A nanobody against an oxidoreductase from Actinomycetota

The surface this nanobody covers is made of short stretches of helix and the loops beside them. It is largely a patch of small, uncharged side chains, with an aspartate among them and a glutamine and an arginine also in reach. The target is an oxidoreductase from Actinomycetota, possibly just one domain of the full protein.

Target sequence: MRKPADSSVDLHPILAERWSSRAYDPAATIGAEDLTAILEAGRWAPSASNGQPWRFMLAHRGDKAFTTMVSTMVGFNQIWAPNSIVLIAVLARMTNDDGSPRATALYDVGLAAAMMTVEGHHRGYNFHQMSGFDHAAFSAAFGLTSDLAPVAILAVGKQVGAEAIENEAVRERELAGRERLPLTELVIQTH

Starting nanobody: QVQLVESGGGLVQAGGSLRLSCAASGSISSVFAKGWYRQAPGKQRELVATIMPQGDEFYADSVKGRFTISRDNAKNTVYLQMNSLKPEDTAVYYCRHLVEYGWRQIEYWGQGTQVTVSS

Predicted starting complex, target first:
């Protein structure tokens, strides 16, 4: 199902077409070349002072780590996310080597996640970035230190029709239209 | 909309035990995570334990094997059994519920209960 952006001007085709689906083919797979390209897109994201605060944890469907990541998700996400090919947890290093805070770590990690999403969509995969999980539970489950904060879980899948979704609430969200605030609200006037 | 009330804190000798309770009241459509956090003087608030709707339990390393989280969904209550208490466990303990409302999530906190472990 397509949900192209309702834009006042033409966008790059991937930016116009991508959206976060929850309807994934449970039998789909991803090849090593495609997965490497997605990770490379994240690796080449810009960062403040080239600090590269992003770290990735990959969990393929069938891995114990995949089941563990799902168990930390909100109940709504536990319904559909198991149909992903792979879950990519996006983590941020929160401190510099000298122990000082990395003020831009979350911003930089968001750039990496966005670049990975664009590359994945280019290669025919749907990305759904989730913050709907218990971040502290995630950190406990994987033994993460406080320097390494989970930021998002990226569900990677091959999109199928909404009729594949048996849960009514999840299917309604899949069928819902896309909306954005107008540019007049998003562009802040300077006073 | 959701009120959380902790009870069961107090003063205890090292090696002793306490059981904390957190009763939830108000309008709750779906609570998906229930947990305990603590904050010692001069430190950041930290996870102690959390329990997910499917029953999965997660613990901070510092309390594994000593503390047990449990729940009674019929009473909207979550418990923390704290055994083999150490002076380092001295903190204000906070109940937290992560509530799922449709596709949105809201975090609710209790006012906290003091736990003091004397050597």
């Amino acid at each position: 199902m397509r949900k192209p952006a309702d834009s006042s001007v033409d966008l790059h085709p991937i930016l116009a077409e991508r959206w976060s689906s929850r309807a994934y083919d449970p039998a789909a797979t991803i090849g090593a070349e495609d997965l490497t390209a997605i990770l490379e897109a994240g690796r080449w994201a810009p960062s403040a002072s080239n600090g590269q605060p992003w770290r990735f944890m990959l969990a393929h469907r069938g891995d114990k780590a995949f089941t563990t990541m799902v168990s930390t998700m909100v109940g709504f996400n536990q319904i559909w996310a198991p149909n992903s090919i792979v879950l990519i947890a996006v983590l941020a290093r929160m401190t510099n080597d000298d122990g000082s805070p990395r003020a831009t770590a979350l911003y930089d990690v968001g750039l990496a996640a966005a670049m990975m999403t664009v590359e994945g969509h280019h290669r025919g995969y749907n990305f759904h970035q989730m913050s709907g999980f218990d971040h502290a539970a995630f950190s406990a489950a994987f033994g993460l230190t406080s320097d390494l904060a989970p930021v998002a879980i990226l569900a990677v899948g091959k999109q199928v029709g909404a009729e594949a979704i048996e849960n009514e609430a999840v299917r309604e969200r899949e069928l819902a239209g896309r909306e954005r605030l107008p540019l007049t609200e998003l562009v802040i006037q300077t006073h | 909309q959701v009120q959380l009330v902790e009870s069961g804190g107090g003063l205890v000798q090292a090696g002793g035990s306490l059981r904390l309770s957190c009763a939830a009241s108000g309008s709750i459509s779906s609570v998906f995570a229930k947990g305990w956090y603590r904050q010692a003087p001069g430190k950041q608030r930290e996870l102690v334990a959390t329990i997910m709707p499917q029953g999965d339990e997660f613990y901070a390393d510092s309390v594994k094997g000593r503390f047990t989280i449990s729940r009674d969904n019929a009473k909207n209550t979550v418990y923390l059994q704290m055994n083999s208490l150490k002076p380092e466990d001295t903190a204000v303990y906070y109940c937290r519920h992560l509530v799922e409302y449709g596709w949105r999530q809201i975090e609710y906190w209790g006012q906290g209960t003091q736990v003091t472990v004397s050597s």

Every structure and every effect on binding described here comes from computation, not from experiment. Residues are numbered sequentially along each chain, without an antibody numbering scheme. Each trial edits the best design so far, the parent, and is compared with it. Edited residues always belong to the binder.

In the starting model, the binder's CDR2 lies against the target's Ser71, Thr72, Gln78, Asp134, Ala137 and Ala141, while CDR1 and CDR3 meet at the target's Val74. CDR3 also reaches Asp134 and Arg173, and the binder's framework residue Leu47 rests on the target's Ala136.

Trial 1. With Ala33→Ser in CDR1 and Phe58→Met in CDR2, predicted binding goes sharply downward. In the parent, Ala33 only grazes the target's Asp134, whereas the Phe58 ring lies across Thr72, Ala137 and Ala141. The variant has no reliable docked position, so its new contacts cannot be read. A flexible methionine may cover that helical surface less well than a flat ring, but the serine could also be responsible.

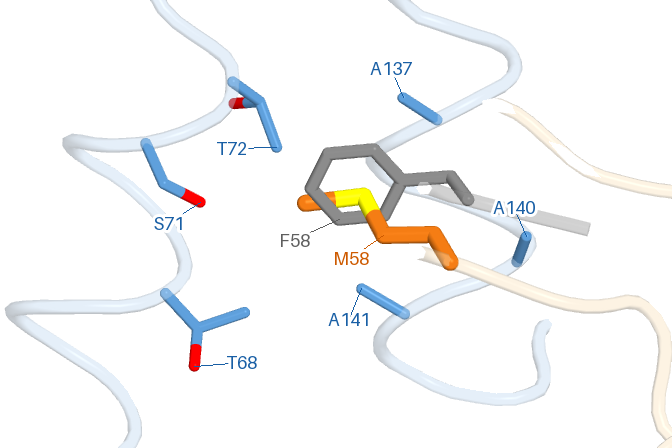
Phe58→Met near the target's Thr72, Ala137 and Ala141, with the old side chain in gray, the new one in orange and target residues in blue. Here and below, any dashes link polar atoms that lie close in one sampled model; some don't hold up in repeat predictions, and the text doesn't count them.

Trial 2. If the binder takes Phe32→Arg in CDR1 and Arg96→Asn in CDR3, the complex is expected to form far less readily. Phe32 packs against the target's Val74, and Arg96 makes a salt bridge with Asp134. Asparagine is too short and too neutral to reproduce that bridge, while the new arginine brings a charge to a hydrophobic contact. Either could explain why the model no longer places the binder with confidence.

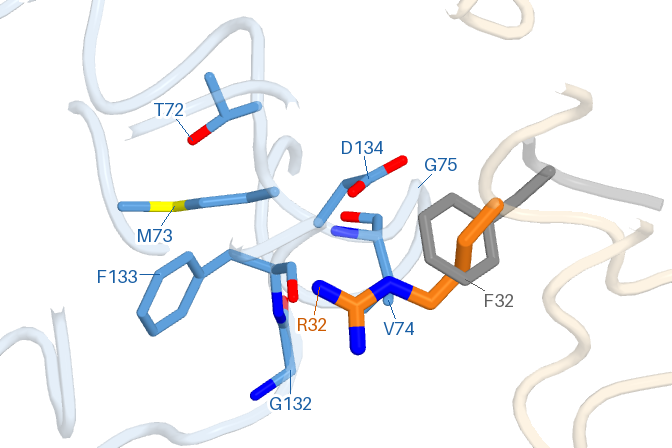
Phe32→Arg, laid onto the parent's pose, near the target's Val74, Gly75 and Asp134.

Trial 3. The edit is Glu100→Leu in CDR3, and the predicted outcome is a steep decline. The parent's glutamate lies against the target's Val74 and hydrogen-bonds to the backbone of Phe76. Leucine might seem a natural neighbour for valine, yet no convincing complex emerges. One inference is that this spot, beside exposed backbone, suits a polar tip better than a purely hydrocarbon one.

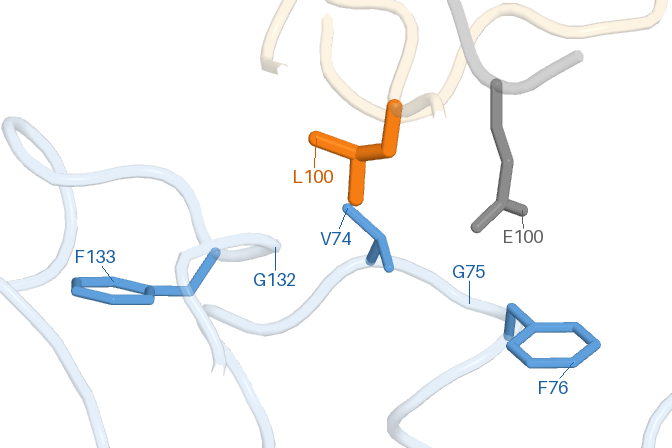
Glu100→Leu, laid onto the parent's pose, beside the target's Val74, Gly75 and Phe76.

Trial 4. The binder bearing Phe32→Tyr and Met52→Leu falls far short of the parent in predicted binding. Phe32 rests on the target's Val74, and Met52 in CDR2 packs against Thr72 and Asp134. Both edits look conservative, but the docking becomes uncertain. Tyrosine adds a hydroxyl that needs room and a partner, and leucine branches where methionine is slim; the trial cannot say which matters.

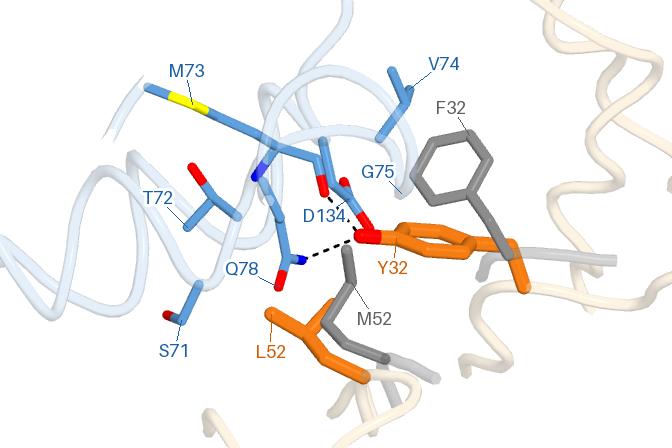
Phe32→Tyr and Met52→Leu near the target's Thr72, Val74 and Asp134.

Trial 5. For Glu100→Phe, the prediction is much weaker binding than the parent's. The glutamate's contacts with the target's Val74 and Phe76 backbone give way to a model with no dependable arrangement of the chains. An aromatic ring thus fares as poorly as leucine, which strengthens the inference that a hydrophobic side chain is unwelcome here.

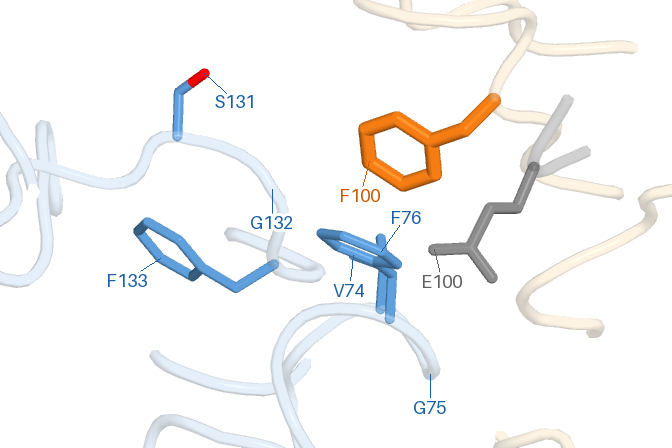
Glu100→Phe near the target's Val74, Gly75 and Phe76.

Trial 6. Asp56→Gly and Phe58→Ile, both in CDR2, send computed binding a long way down. Asp56 only brushes the target's Ser71, while Phe58 covers Thr72, Ala137 and Ala141. The variant cannot be placed securely. Isoleucine remains hydrophobic but lacks the ring's breadth, and glycine may loosen the loop, so there are plausible causes at both positions.

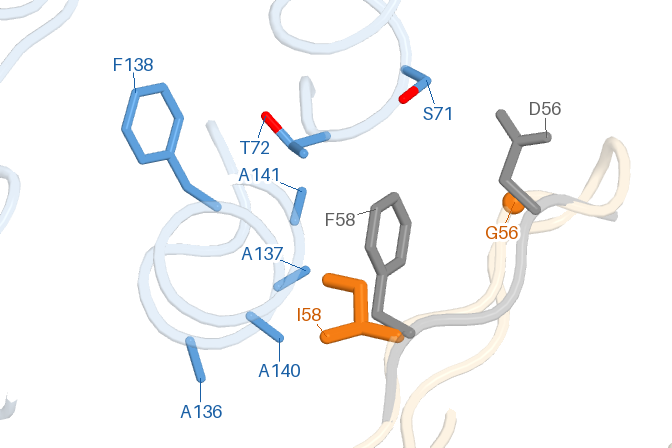
Phe58→Ile and Asp56→Gly, laid onto the parent's pose, by the target's Ser71, Thr72, Ala137 and Ala141.

Trial 7. Given Phe58→Ile and Glu100→Leu, the binder is predicted to associate with the target much less readily. The edits remove the ring over the target's Thr72 and alanines, along with the polar group at the Phe76 backbone, and no trustworthy pose results. Since Glu100→Leu does this by itself, we learn little about isoleucine at position 58 beyond its failure to compensate.

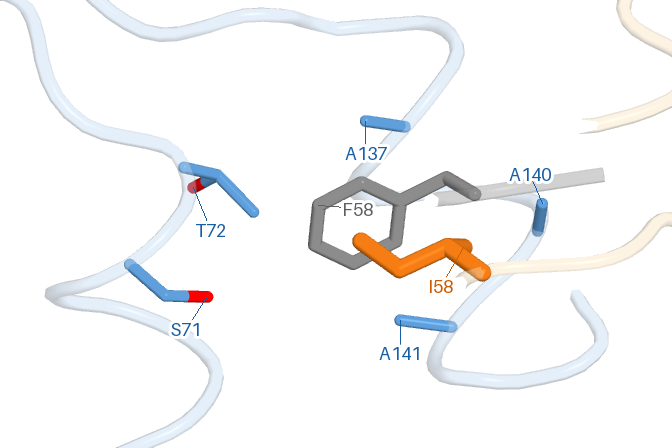
Phe58→Ile facing the target's Thr72, Ala137 and Ala141.

Trial 8. A single change, Asp56→Tyr, brings a large decline in modelled binding. The aspartate has only a glancing contact with the target's Ser71, yet with tyrosine the binder finds no well-defined seat. The contacts do not explain so large an effect. The ring may be too bulky, or the aspartate may help shape CDR2.

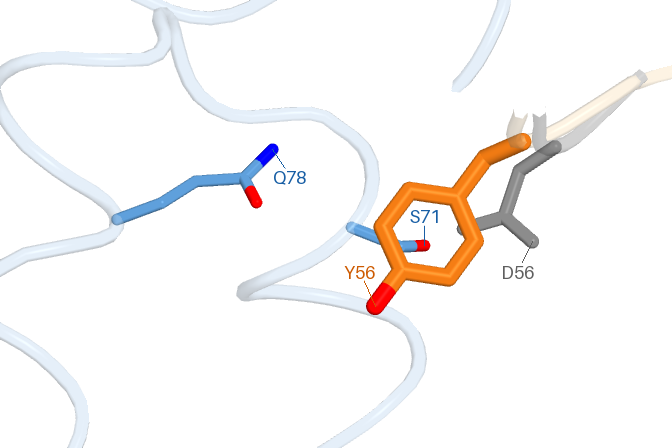
Asp56→Tyr near the target's Ser71 and Gln78.

Trial 9. The variant with Asp56→Ser and Phe58→Val is computed to underperform the parent badly. The light touch on the target's Ser71 and the packing over Thr72, Ala137 and Ala141 have no readable counterparts, because the pose is again in doubt. Valine would cover much less surface than phenylalanine, although position 56 is itself sensitive and may share the blame.

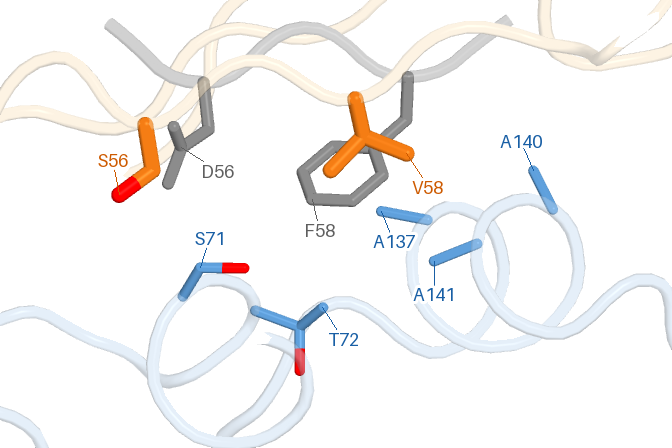
Phe58→Val and Asp56→Ser near the target's Ser71, Thr72, Ala137 and Ala141.

Trial 10. With Met52→Ser, predicted binding is greatly weakened. Methionine reaches both Thr72 and Asp134 of the target, linking the two stretches of chain that make up most of this site. Serine is too short to do the same, and the modelled complex loses its definition. This edit stands alone, so the loss belongs to position 52, probably through the packing it gives up.

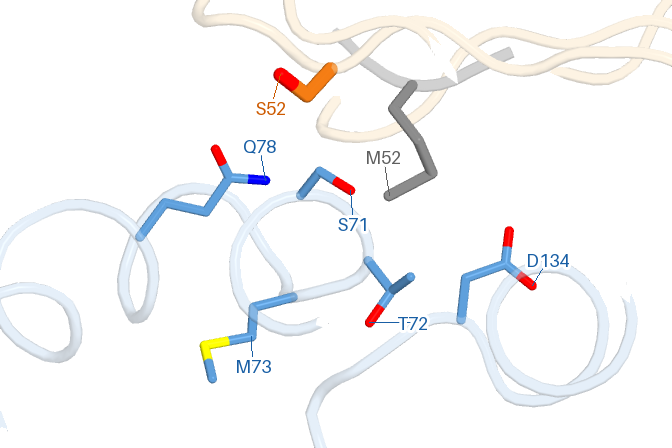
Met52→Ser near the target's Thr72 and Asp134.

Trial 11. Glu100→Gln moves predicted binding in neither direction to speak of, and the parent is kept. The packing on the target's Val74 and the hydrogen bond to Phe76 fade to faint contacts with Gly75 and Phe76, while the binder's Phe32 gains contact with Gly75. Neither the negative charge nor that hydrogen bond appears essential, then. What glutamate and glutamine share, and leucine and phenylalanine lack, is a flexible chain with a polar end.

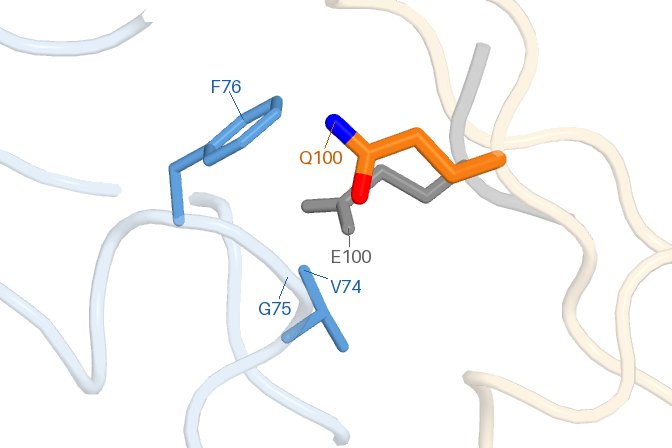
Glu100→Gln beside the target's Val74, Gly75 and Phe76.

Trial 12. If the binder takes Phe32→Gln and Gln54→Arg, the complex is expected to form more readily, and this variant becomes the parent. Gln32 keeps the packing on the target's Val74 and adds a hydrogen bond to the Gly75 backbone, which a phenyl ring cannot make. In CDR2, Arg54 gives up the old hydrogen bond to the Ser71 backbone, but retains one to Gln78 and now packs against that residue too. Each new side chain combines packing with polar bonding, and the gain cannot be assigned to either alone.

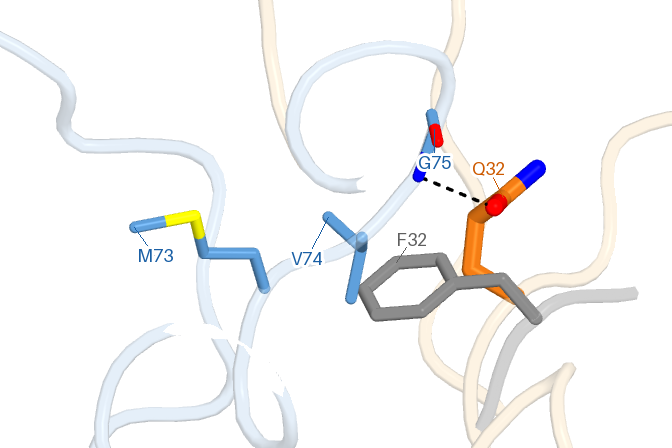
Phe32→Gln beside the target's Met73, Val74 and Gly75.

Trial 13. The edit is Arg54→Asn, and the predicted outcome is a decline, so arginine stays. The hydrogen bond and packing with the target's Gln78 dwindle to a marginal contact. Both glutamine and arginine can bond to Gln78 from this position, which suggests that asparagine is simply too short.

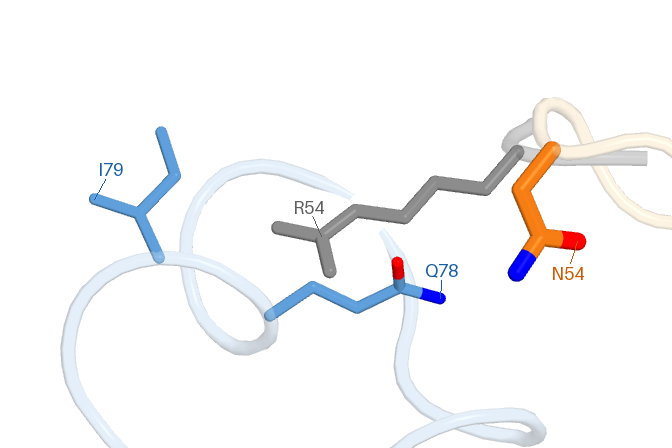
Arg54→Asn near the target's Gln78 and Ile79.

Trial 14. The binder bearing Asp56→Pro and Arg96→Gly does far worse than the parent in the prediction. Asp56 by now packs on the target's Ser71, and Arg96 still pairs with Asp134. Glycine cannot make the salt bridge, proline constrains the CDR2 backbone, and no credible docking survives. Both trials that remove Arg96 fare badly, but each carries another edit.

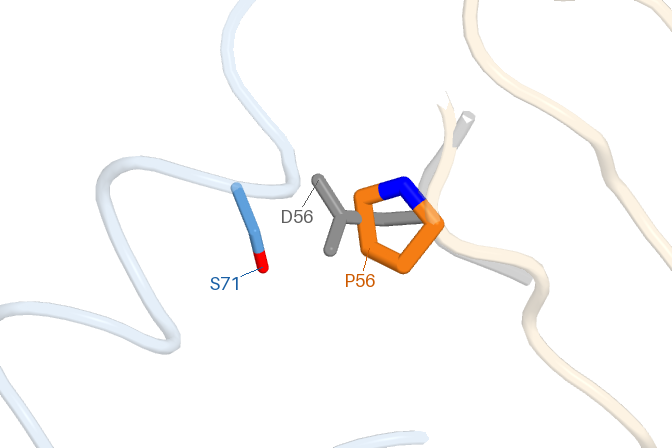
Asp56→Pro, laid onto the parent's pose, next to the target's Ser71.

Trial 15. For Pro53→Leu in CDR2, predicted binding is improved, and the edit is carried forward. Proline only skims the target's Gln78, and leucine has no persistent contact with the target at all, so the contacts do not account for the gain. Removing proline may let the loop settle better between Met52 and Arg54, though that is conjecture.

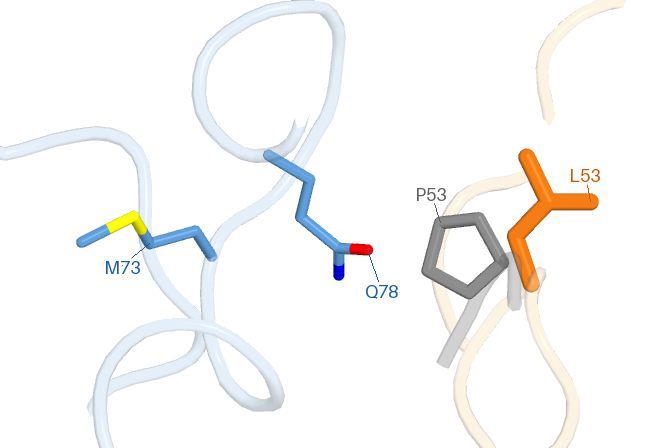
Pro53→Leu near the target's Met73 and Gln78.

Trial 16. Thr50→Ile in CDR2 and Gln105→Leu in CDR3 move computed binding upward, and both are kept. Thr50 hydrogen-bonds to the target's Asp134 in the starting model, but in the present parent it only packs on Ala137; isoleucine extends that packing to Ala136. Gln105, by now scarcely in contact with Val74 and Gly132, becomes a leucine that sits against both. Nonpolar side chains plausibly suit these small nonpolar residues, although the two contributions cannot be separated.

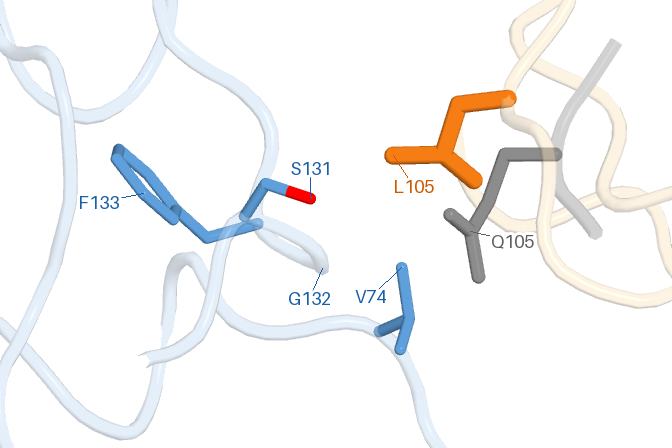
Gln105→Leu beside the target's Val74 and Gly132.

The best design overall is this last one, carrying Phe32→Gln, Thr50→Ile, Pro53→Leu, Gln54→Arg and Gln105→Leu. It is predicted to bind far better than the starting nanobody, and its interface is modelled with confidence.

Final nanobody: QVQLVESGGGLVQAGGSLRLSCAASGSISSVQAKGWYRQAPGKQRELVAIIMLRGDEFYADSVKGRFTISRDNAKNTVYLQMNSLKPEDTAVYYCRHLVEYGWRLIEYWGQGTQVTVSS

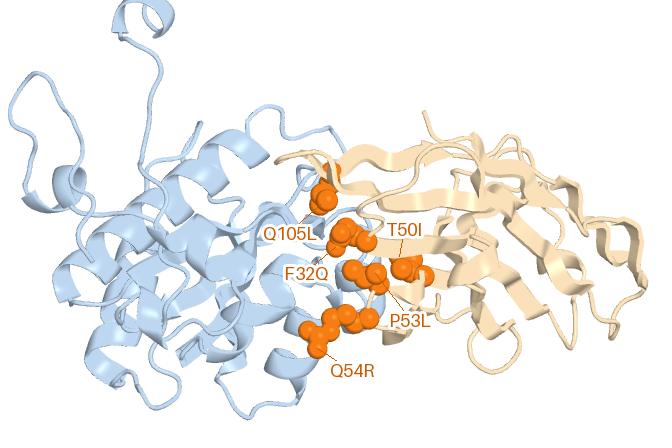
The whole final complex, with the target in pale blue, the binder in pale orange and the side chains that differ from the start as orange spheres.

For this target, the predictions favor hydrophobic cover over the small side chains. The binder's Leu47 and Ile50 lie on the target's Ala136, Ile50 and Phe58 on Ala137, and Phe58 also spans Ser71, Thr72 and Ala141. Met52 links Thr72 to Asp134, Leu105 covers Val74 and Gly132, and Trp103, which is never varied, packs on Arg173.

Where the target offers polar groups, the predictions favor side chains long enough to reach them: the binder's Gln32 for the Gly75 backbone, Arg54 for Gln78, and Arg96 for Asp134, against which Leu98 also packs. Position 100 accepts glutamate or glutamine, position 56 is safest left as aspartate, and leucine is preferred to proline at 53.

The edits the predictions most clearly advise against are leucine or phenylalanine at 100, serine at 52, asparagine at 54 and tyrosine at 56. Replacing Phe58 or Arg96 also looks risky, with the reservation that neither is ever changed on its own.